The target was a helix-turn-helix protein from Paraburkholderia.

Target sequence: MRDVNETIGARIRRLRKEKNMTLSSVGARIRMHTSYVGQVERNEHEPGLMMAAELSKLFGVSLDYIAGLTDREQNPYVKRSSA

Starting minibinder sequence: SREEADAAYLLLLRVVLQFVRNDFRDIRQMWARGVDPAEVKDYSRRVIASIRAVVRDVVPPAAKTPRFRRDLRRYRRAVRRAFRQHERDQAAAS

Modelled complex:
């Protein structure tokens, strides 16, 4: 999708909802406070490297996709361990 | 190809720099809020570990040129220096 209006937070929220996960369960999985995850999804806070890397692993998408630098969910230059 | 590896390197470098700056912001905000120093230290250690994990697991071998490795060493040292300076500042304030 090439919607230039999709923010990093909106992207993370969409990915979370596709996995049918709550904010609390994402926070538990990536070891971050639920409120921090909520702030990021609402675009009140940009994620740091630790959160972005953990979300990349959790959602099975590339780090640069999480960063909003590409519309491709998979990085063709990186092999990924299955979860 | 070499050109694809260079583009991947530059993209990944920008992603790392953007996110590391956000981690420093978060740590500064934890300090400003008076978060327990032990918790700030633990968070800082997790940030450094995440940098290592991203390089190990996400950066493709073709992008790990001598320049990439040199720049990564510089960034990791700078990150560690910043965290150690914070620890010294906290100890001096107590």
């Amino acid at each position: 999708m090439r919607d230039v209006n999709e923010t990093i937070g909106a992207r993370i929220r969409r990915l979370r909802k596709e996995k049918n996960m709550t904010l609390s369960s994402v926070g538990a999985r990536i070891r971050m406070h639920t409120s921090y995850v909520g702030q990021v999804e609402r675009n009140e806070h940009e994620p740091g490297l630790m959160m972005a890397a953990e979300l990349s692993k959790l959602f099975g998408v590339s780090l640069d996709y999480i960063a909003g630098l590409t519309d491709r969910e998979q990085n063709p230059y990186v092999k990924r361990s299955s979860a | 190809s070499r050109e694809e590896a260079d583009a991947a390197y530059l993209l990944l470098l920008r992603v790392v720099l953007q996110f590391v700056r956000n981690d420093f912001r978060d740590i500064r905000q934890m300090w400003a809020r008076g978060v327990d120093p032990a918790e700030v230290k633990d968070y800082s250690r997790r940030v450094i570990a995440s940098i290592r994990a991203v390089v190990r697991d996400v950066v493709p071998p073709a992008a790990k040129t001598p320049r990439f490795r040199r720049d990564l060493r510089r960034y990791r040292r700078a990150v560690r220096r910043a965290f150690r300076q914070h620890e010294r500042d906290q100890a001096a304030a107590s």

All structures described here, and every gain, loss or lack of change in binding, are computational estimates rather than measurements.

The first candidate carried D23→N in helix 1 of the binder. D23 lay against target G48 and L49 and hydrogen-bonded to the L49 backbone. For this variant, predicted affinity fell sharply relative to the starting design, which remained the running best. No reliable bound structure emerged. Asparagine is close to aspartate in size but uncharged, so the exposed backbone at the start of this target helix probably favors a negatively charged hydrogen-bond acceptor.

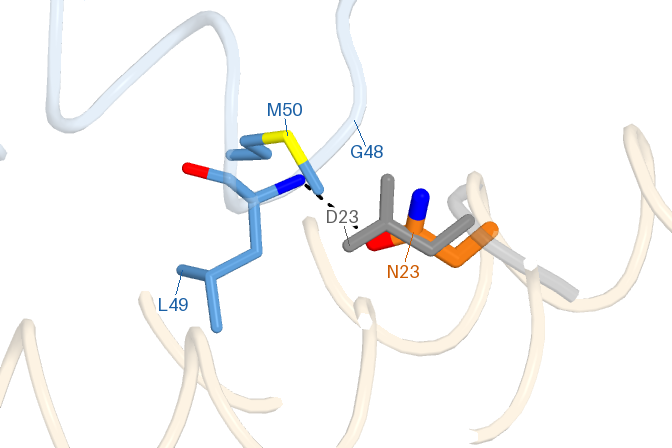
Binder mutation D23→N beside target G48, L49 and M50, with the old side chain in gray, the new one in orange and target residues in blue. Each close-up shows one of several predicted models, with close polar atoms joined by dashes; the text counts only contacts that most of the models share.

The next candidate combined E4→L and V15→I in helix 1 with R46→Y in helix 2. Binder E4 grazed target Y77, and V15 rested on target L63, D64, A67 and L69. Binder R46 hydrogen-bonded to the backbone of target I30 and lay along R31 and M50. The combination was expected to weaken the complex greatly. The binder could not be placed with confidence. Crowding at position 15 and loss of the arginine's hydrogen bonding were both plausible but inseparable causes.

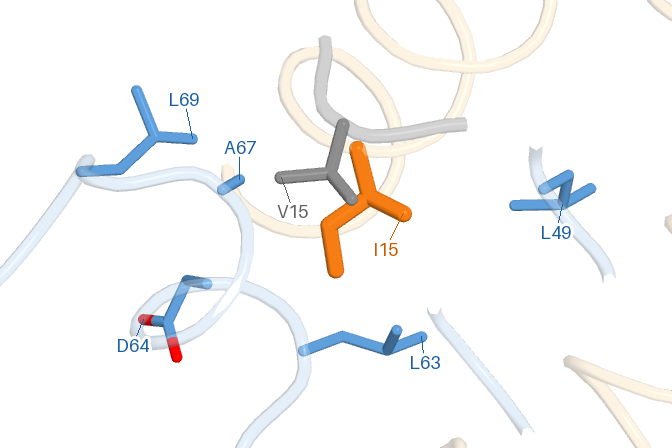
Binder mutation V15→I with target L49, L63, D64, A67 and L69.

V15→Y, R25→P and Y43→S were then tested together. V15 occupied the patch around target L63 and L69, R25 in helix 1 hydrogen-bonded to target H45 and the E46 backbone, and Y43 in helix 2 covered target M32 and M50. The binder bearing these mutations was predicted to bind far worse than the running best. Its position on the target was unresolved. The tyrosine may have been too bulky, the proline may have distorted helix 1, or the serine may have left the methionines uncovered.

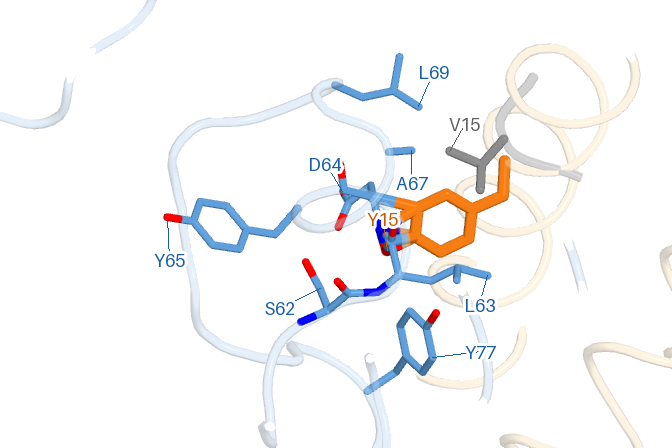
Binder mutation V15→Y among target residues including L63, D64, A67 and L69.

V59→L altered a helix 2 residue that had no persistent contact with the target. For this variant, computed affinity rose, and it became the running best. L59 made no persistent contact either, so the contacts did not explain the gain. Leucine favors helices more than valine does and may have steadied the binder.

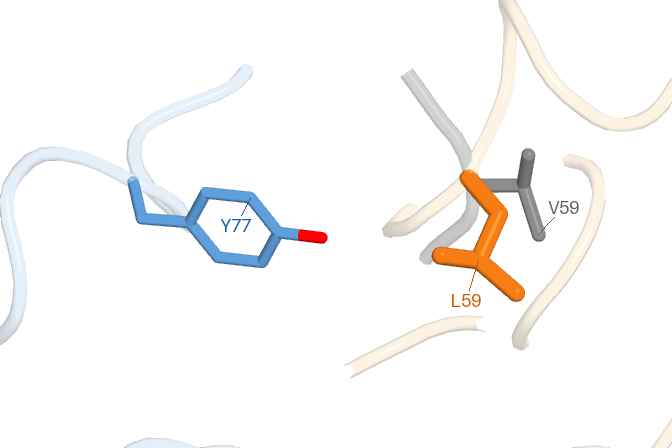
Binder mutation V59→L near target Y77, with the old binder superimposed on the new pose.

Two helix 1 mutations followed, F19→Q and R25→H. The F19 ring sat among target P47, G48, L49, A52 and A67, and its backbone hydrogen-bonded to that of L49. Binder R25 bonded to the backbone of target E46. The pair was expected to weaken the complex severely, and no dependable binding mode was found. A polar glutamine in a largely nonpolar pocket was the likelier cause, although it was not tested alone.

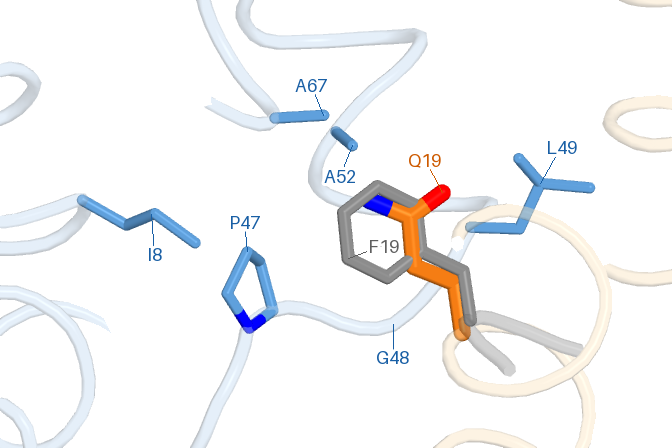
Binder mutation F19→Q with target I8, P47, G48, L49, A52 and A67.

N22→A changed a helix 1 residue that hydrogen-bonded to target E46 and the backbone of P47. The binder bearing it was predicted to bind much more weakly than the running best. A22 merely rested against E46, and a new salt bridge from binder R25 to E46 did not compensate. The asparagine amide, which can both donate and accept hydrogen bonds, probably helped to fix helix 1 against this target loop.

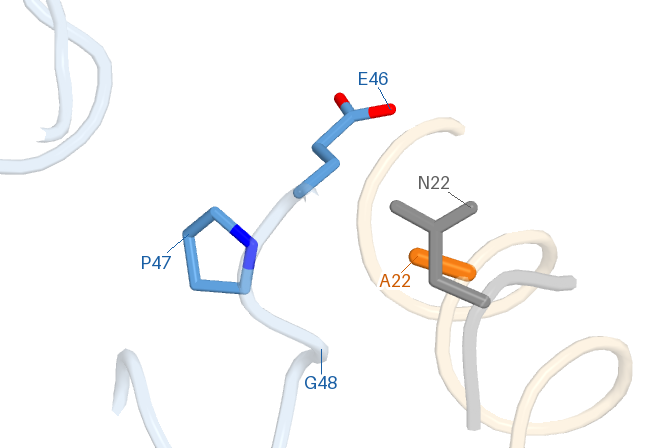
Binder mutation N22→A beside target E46, P47 and G48.

L13→E introduced a charge at a helix 1 position that made no sustained contact with the target. Predicted affinity stayed about level, and the running best was kept. E13 also stayed clear of the target, which probably explains the tolerance.

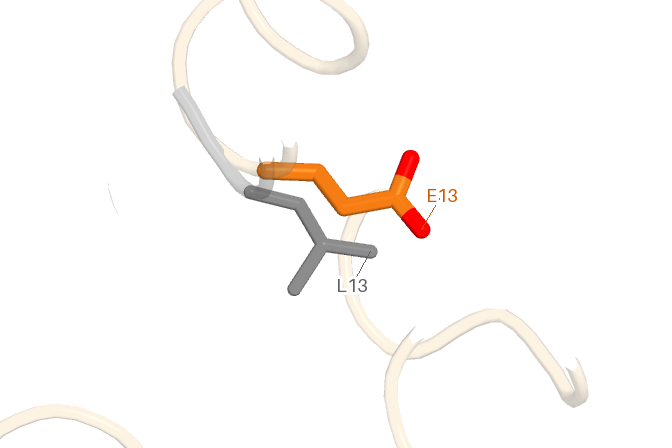
Binder mutation L13→E, with no target residue close enough to be drawn.

Another candidate carried D42→N, R46→H and P60→F, all in helix 2. Binder D42 and P60 had no stable target contacts. R46 lay against target R31 and M50 and, despite the like charge of R31, hydrogen-bonded to the backbone of I30 and R31. These mutations were expected to weaken the complex substantially. H46 only brushed M50, binder Y43 lost target M32, and N42 and F60 stayed off the interface. Histidine was probably too short to reach the target backbone, though the other mutations may have contributed.

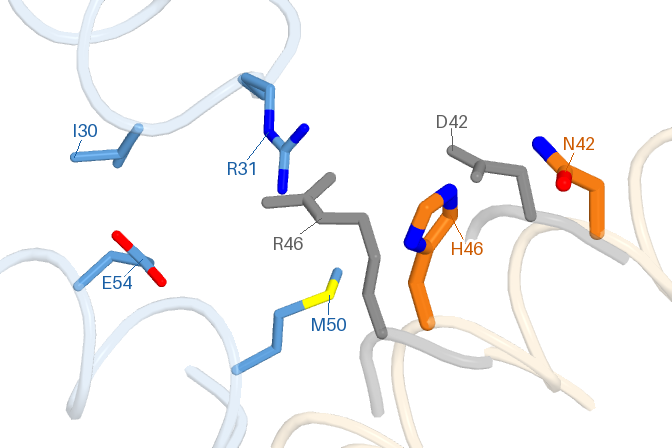
Binder mutations R46→H and D42→N with target I30, R31, M50 and E54.

D26→R reversed the charge of a helix 1 residue that touched and hydrogen-bonded to target Y36. The binder bearing D26→R was modelled as binding worse than the running best. R26 still lay against Y36 but made no hydrogen bond. A long, positive side chain may fit this edge of the site less well than a short polar one.

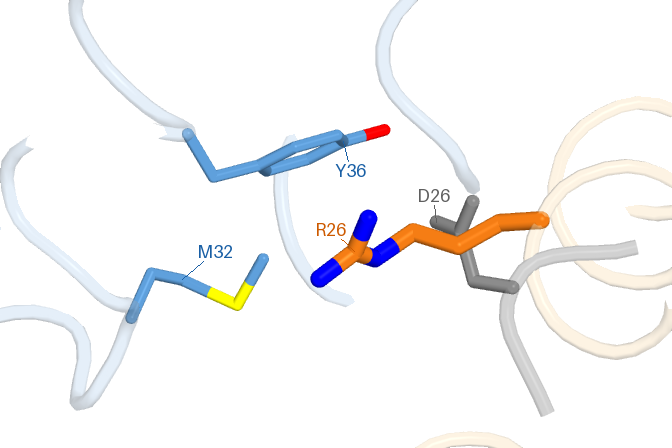
Binder mutation D26→R near target M32 and Y36.

S50→T and P60→I were paired in helix 2, where binder S50 touched target M50 and P60 had no lasting target contact. For this variant, predicted affinity rose, and both mutations were carried forward. T50 reached target L49 as well as M50, while binder I51 lost L49 and I60 remained off the interface. The added methyl group of threonine may have improved nonpolar packing, or removing the proline may have helped the helix.

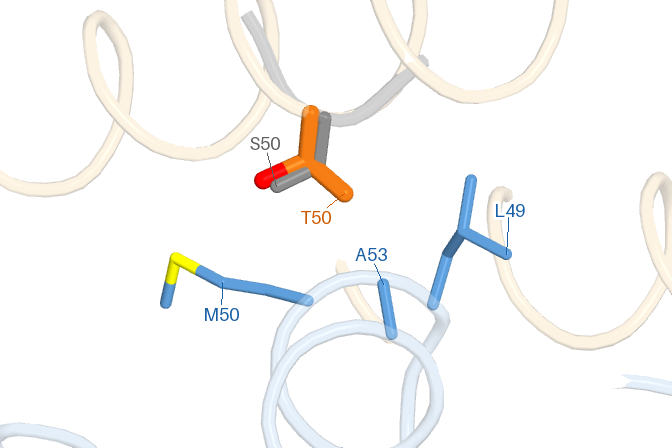
Binder mutation S50→T with target L49, M50 and A53.

The next candidate joined L11→A in helix 1 with V35→E in a binder loop. L11 leaned on target L69, whereas V35 did not engage the target. The pair was expected to strengthen the complex, and this candidate became the running best. A11 only skimmed L69 and E35 formed no regular contact, so new contacts did not account for the gain. A large side chain was evidently not required at position 11.

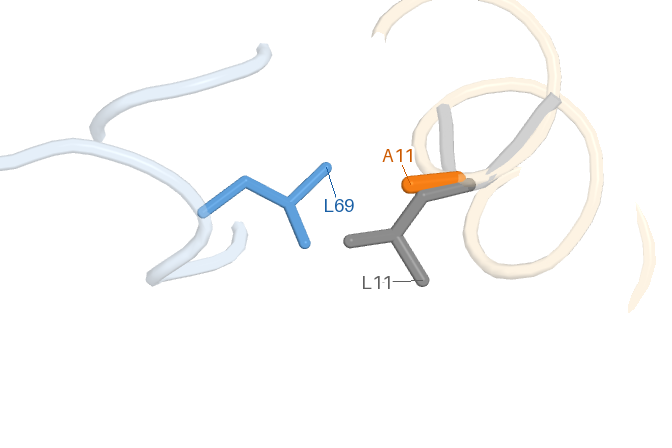
Binder mutation L11→A beside target L69.

E4→A in helix 1 was combined with V55→T and V58→L in helix 2. None of the original residues touched the target consistently. The binder bearing these mutations was predicted to bind better than the running best and replaced it. L58 reached target V78, while A4 and T55 stayed off the interface. Elsewhere, binder A11 settled onto target L69 and R25 formed a salt bridge with target E46, although D23 no longer packed against L49. The longer leucine plausibly extended the nonpolar interface, but its contribution was not isolated.

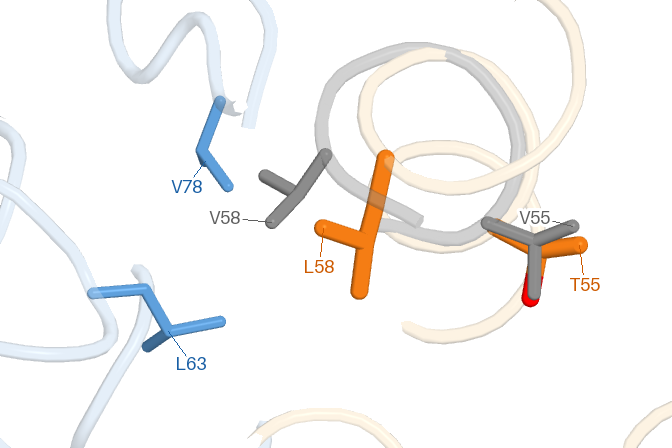
Binder mutations V58→L and V55→T with target L63 and V78.

V16→T, F19→L and R46→P came next. V16 in helix 1 touched target L49, and F19 filled the pocket formed by target I8, P47, G48, L49, A52 and A67. Binder R46 held the backbone of target I30 and R31. For this variant, computed affinity fell steeply. T16 retained L49, and L19 kept the backbone hydrogen bond but contacted only G48 and L49. P46 touched only target M50, binder Y43 lost both target methionines, and binder T50 lost L49. An underfilled pocket and a proline within helix 2 were both likely liabilities.

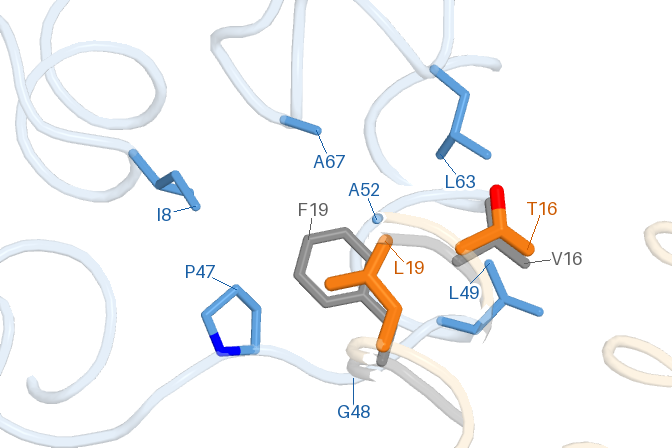
Binder mutations F19→L and V16→T with target residues including I8, P47, L49, A52 and A67.

A further candidate carried R46→Y and L58→D in helix 2. Binder R46 bonded to the target backbone at I30 and R31, and L58 rested on target V78. These mutations were expected to weaken the complex greatly. Y46 contacted only target M50, D58 lost V78, and binder Y43 lost target M32, although D23 regained L49. The missing hydrogen bonds and a charge placed near a nonpolar surface may both have mattered.

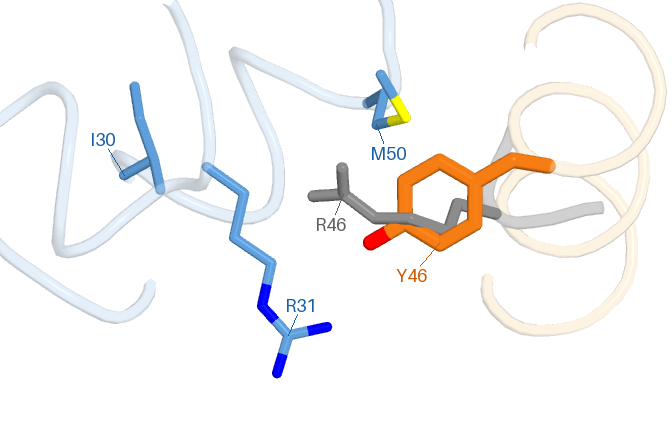
Binder mutation R46→Y near target I30, R31 and M50.

F19→S, V20→N and V54→Y were tested as a set. Binder F19 occupied its nonpolar pocket, V20 in helix 1 lightly touched target L49, and V54 in helix 2 pressed against the same leucine. The resulting binder was predicted to bind far worse than the running best. No credible complex was obtained. Serine would leave the pocket largely empty, and the other mutations may have added unfavorable polarity and bulk around L49.

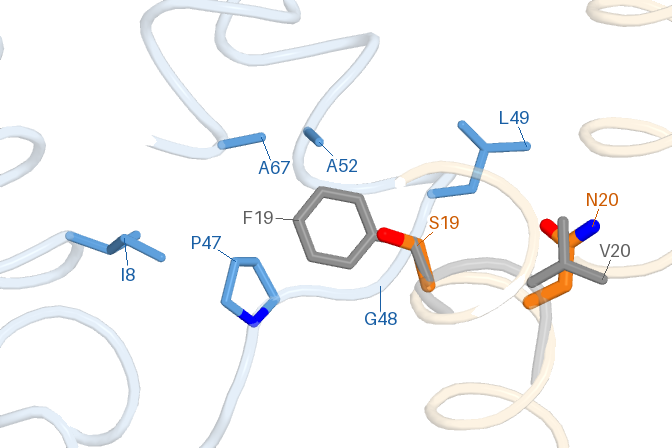
Binder mutations F19→S and V20→N with target I8, P47, G48, L49, A52 and A67.

L12→K and D26→N both lay in helix 1, where L12 contacted target L63, D64 and L69 and D26 hydrogen-bonded to target H45. For this variant, predicted affinity was essentially level, and neither mutation was retained. K12 lost L63 but kept the other contacts and formed a salt bridge with D64, while N26 only grazed target Y36. Binder D23 and V54 gained contact with target L49 and L63, respectively, whereas A11 lost L69 and R25 lost its salt bridge. The gains and losses may have cancelled.

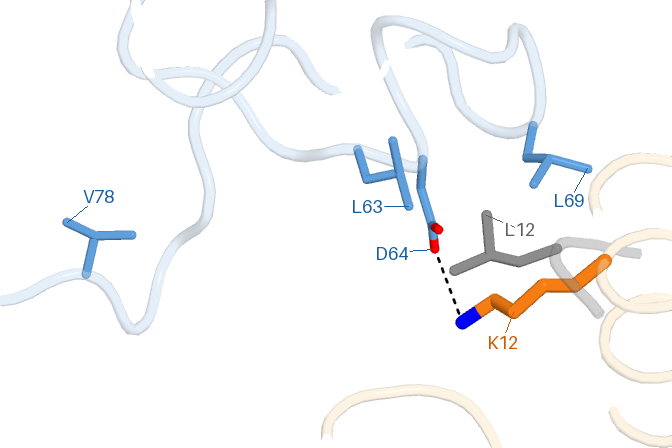
Binder mutation L12→K with target L63, D64, L69 and V78.

R46→Y was then tested alone, replacing the arginine that lay along target R31 and M50 and bonded to the I30 and R31 backbone. The mutation was expected to weaken the complex. Y46 kept only M50. Binder L12 lost target D64, Y43 lost M32 and R25 lost its salt bridge, while D23 regained L49. The reach and hydrogen-bond donors of arginine therefore appeared to outweigh any repulsion from R31. The drop was smaller than when L58→D accompanied it, suggesting that the aspartate had carried its own cost.

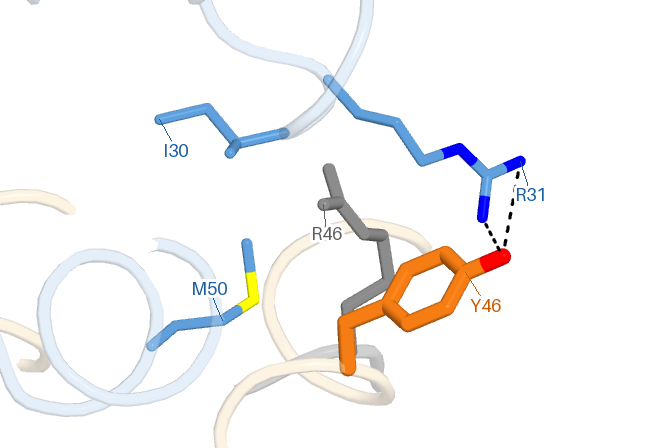
Binder mutation R46→Y, made alone, with target I30, R31 and M50.

Another candidate combined A8→L, R25→H and Y43→D. Binder A8 in helix 1 had no steady target contact, R25 formed the salt bridge with target E46, and Y43 covered target M32 and M50. This binder was predicted to bind about as well as the running best and was not adopted. H25 no longer engaged the target, D43 barely reached M50, and binder I51 lost target L49. New contacts from binder L8 to target L69 and from L58 to target L63 may have offset these losses. The tolerance of R25→H here also pointed to F19→Q as the main liability in their earlier pairing.

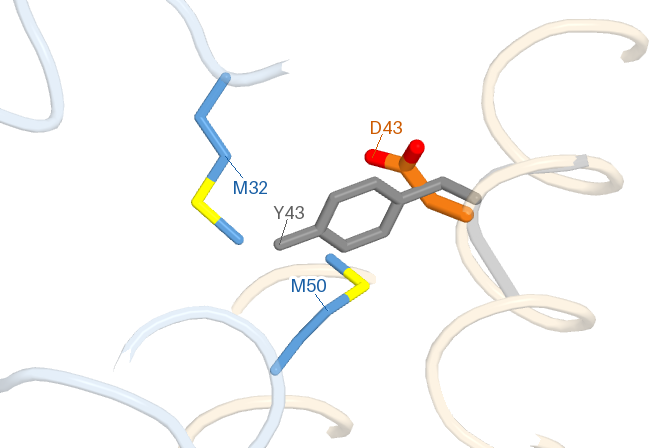
Binder mutation Y43→D beside target M32 and M50.

The best design overall carried E4→A, L11→A, V35→E, S50→T, V55→T, V58→L, V59→L and P60→I. It was predicted to bind far better than the starting design, with a confidently modelled interface.

Final sequence: SREAADAAYLALLRVVLQFVRNDFRDIRQMWARGEDPAEVKDYSRRVIATIRAVTRDLLIPAAKTPRFRRDLRRYRRAVRRAFRQHERDQAAAS

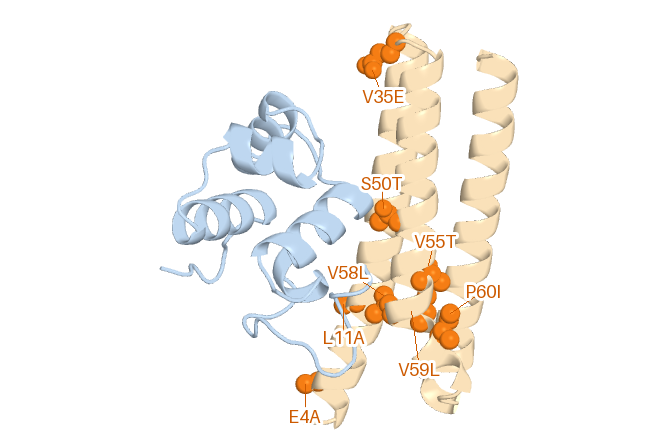
The whole final complex, with the target in pale blue, the binder in pale orange and side chains that differ from the start as orange spheres.

Overall, the predictions favored a nonpolar core flanked by hydrogen bonds to the target backbone. The core called for a large aromatic residue at binder position 19, in the pocket beside target L49, A52 and A67. Around it, binder V16, V47, T50, I51 and V54 covered target L49 and M50, while L12, V15 and L58 extended the interface to target L63, L69 and V78. Single mutations gave the clearest support to the polar anchors: aspartate at binder position 23 for the target L49 and M50 backbone, asparagine at 22 for the P47 backbone, and arginine at 46 for the I30 and R31 backbone. Binder positions 13, 25 and 43 appeared more forgiving, and several retained mutations made no direct contact, which suggested a role for the binder's own fold.

The predictions argued against removing the charge at binder position 23, truncating 22, replacing the arginine at 46 or placing arginine at 26. On the less direct evidence of combined mutations, they also disfavored smaller or polar residues at 19, larger ones at 15, aspartate at 58 and prolines within the binding helices.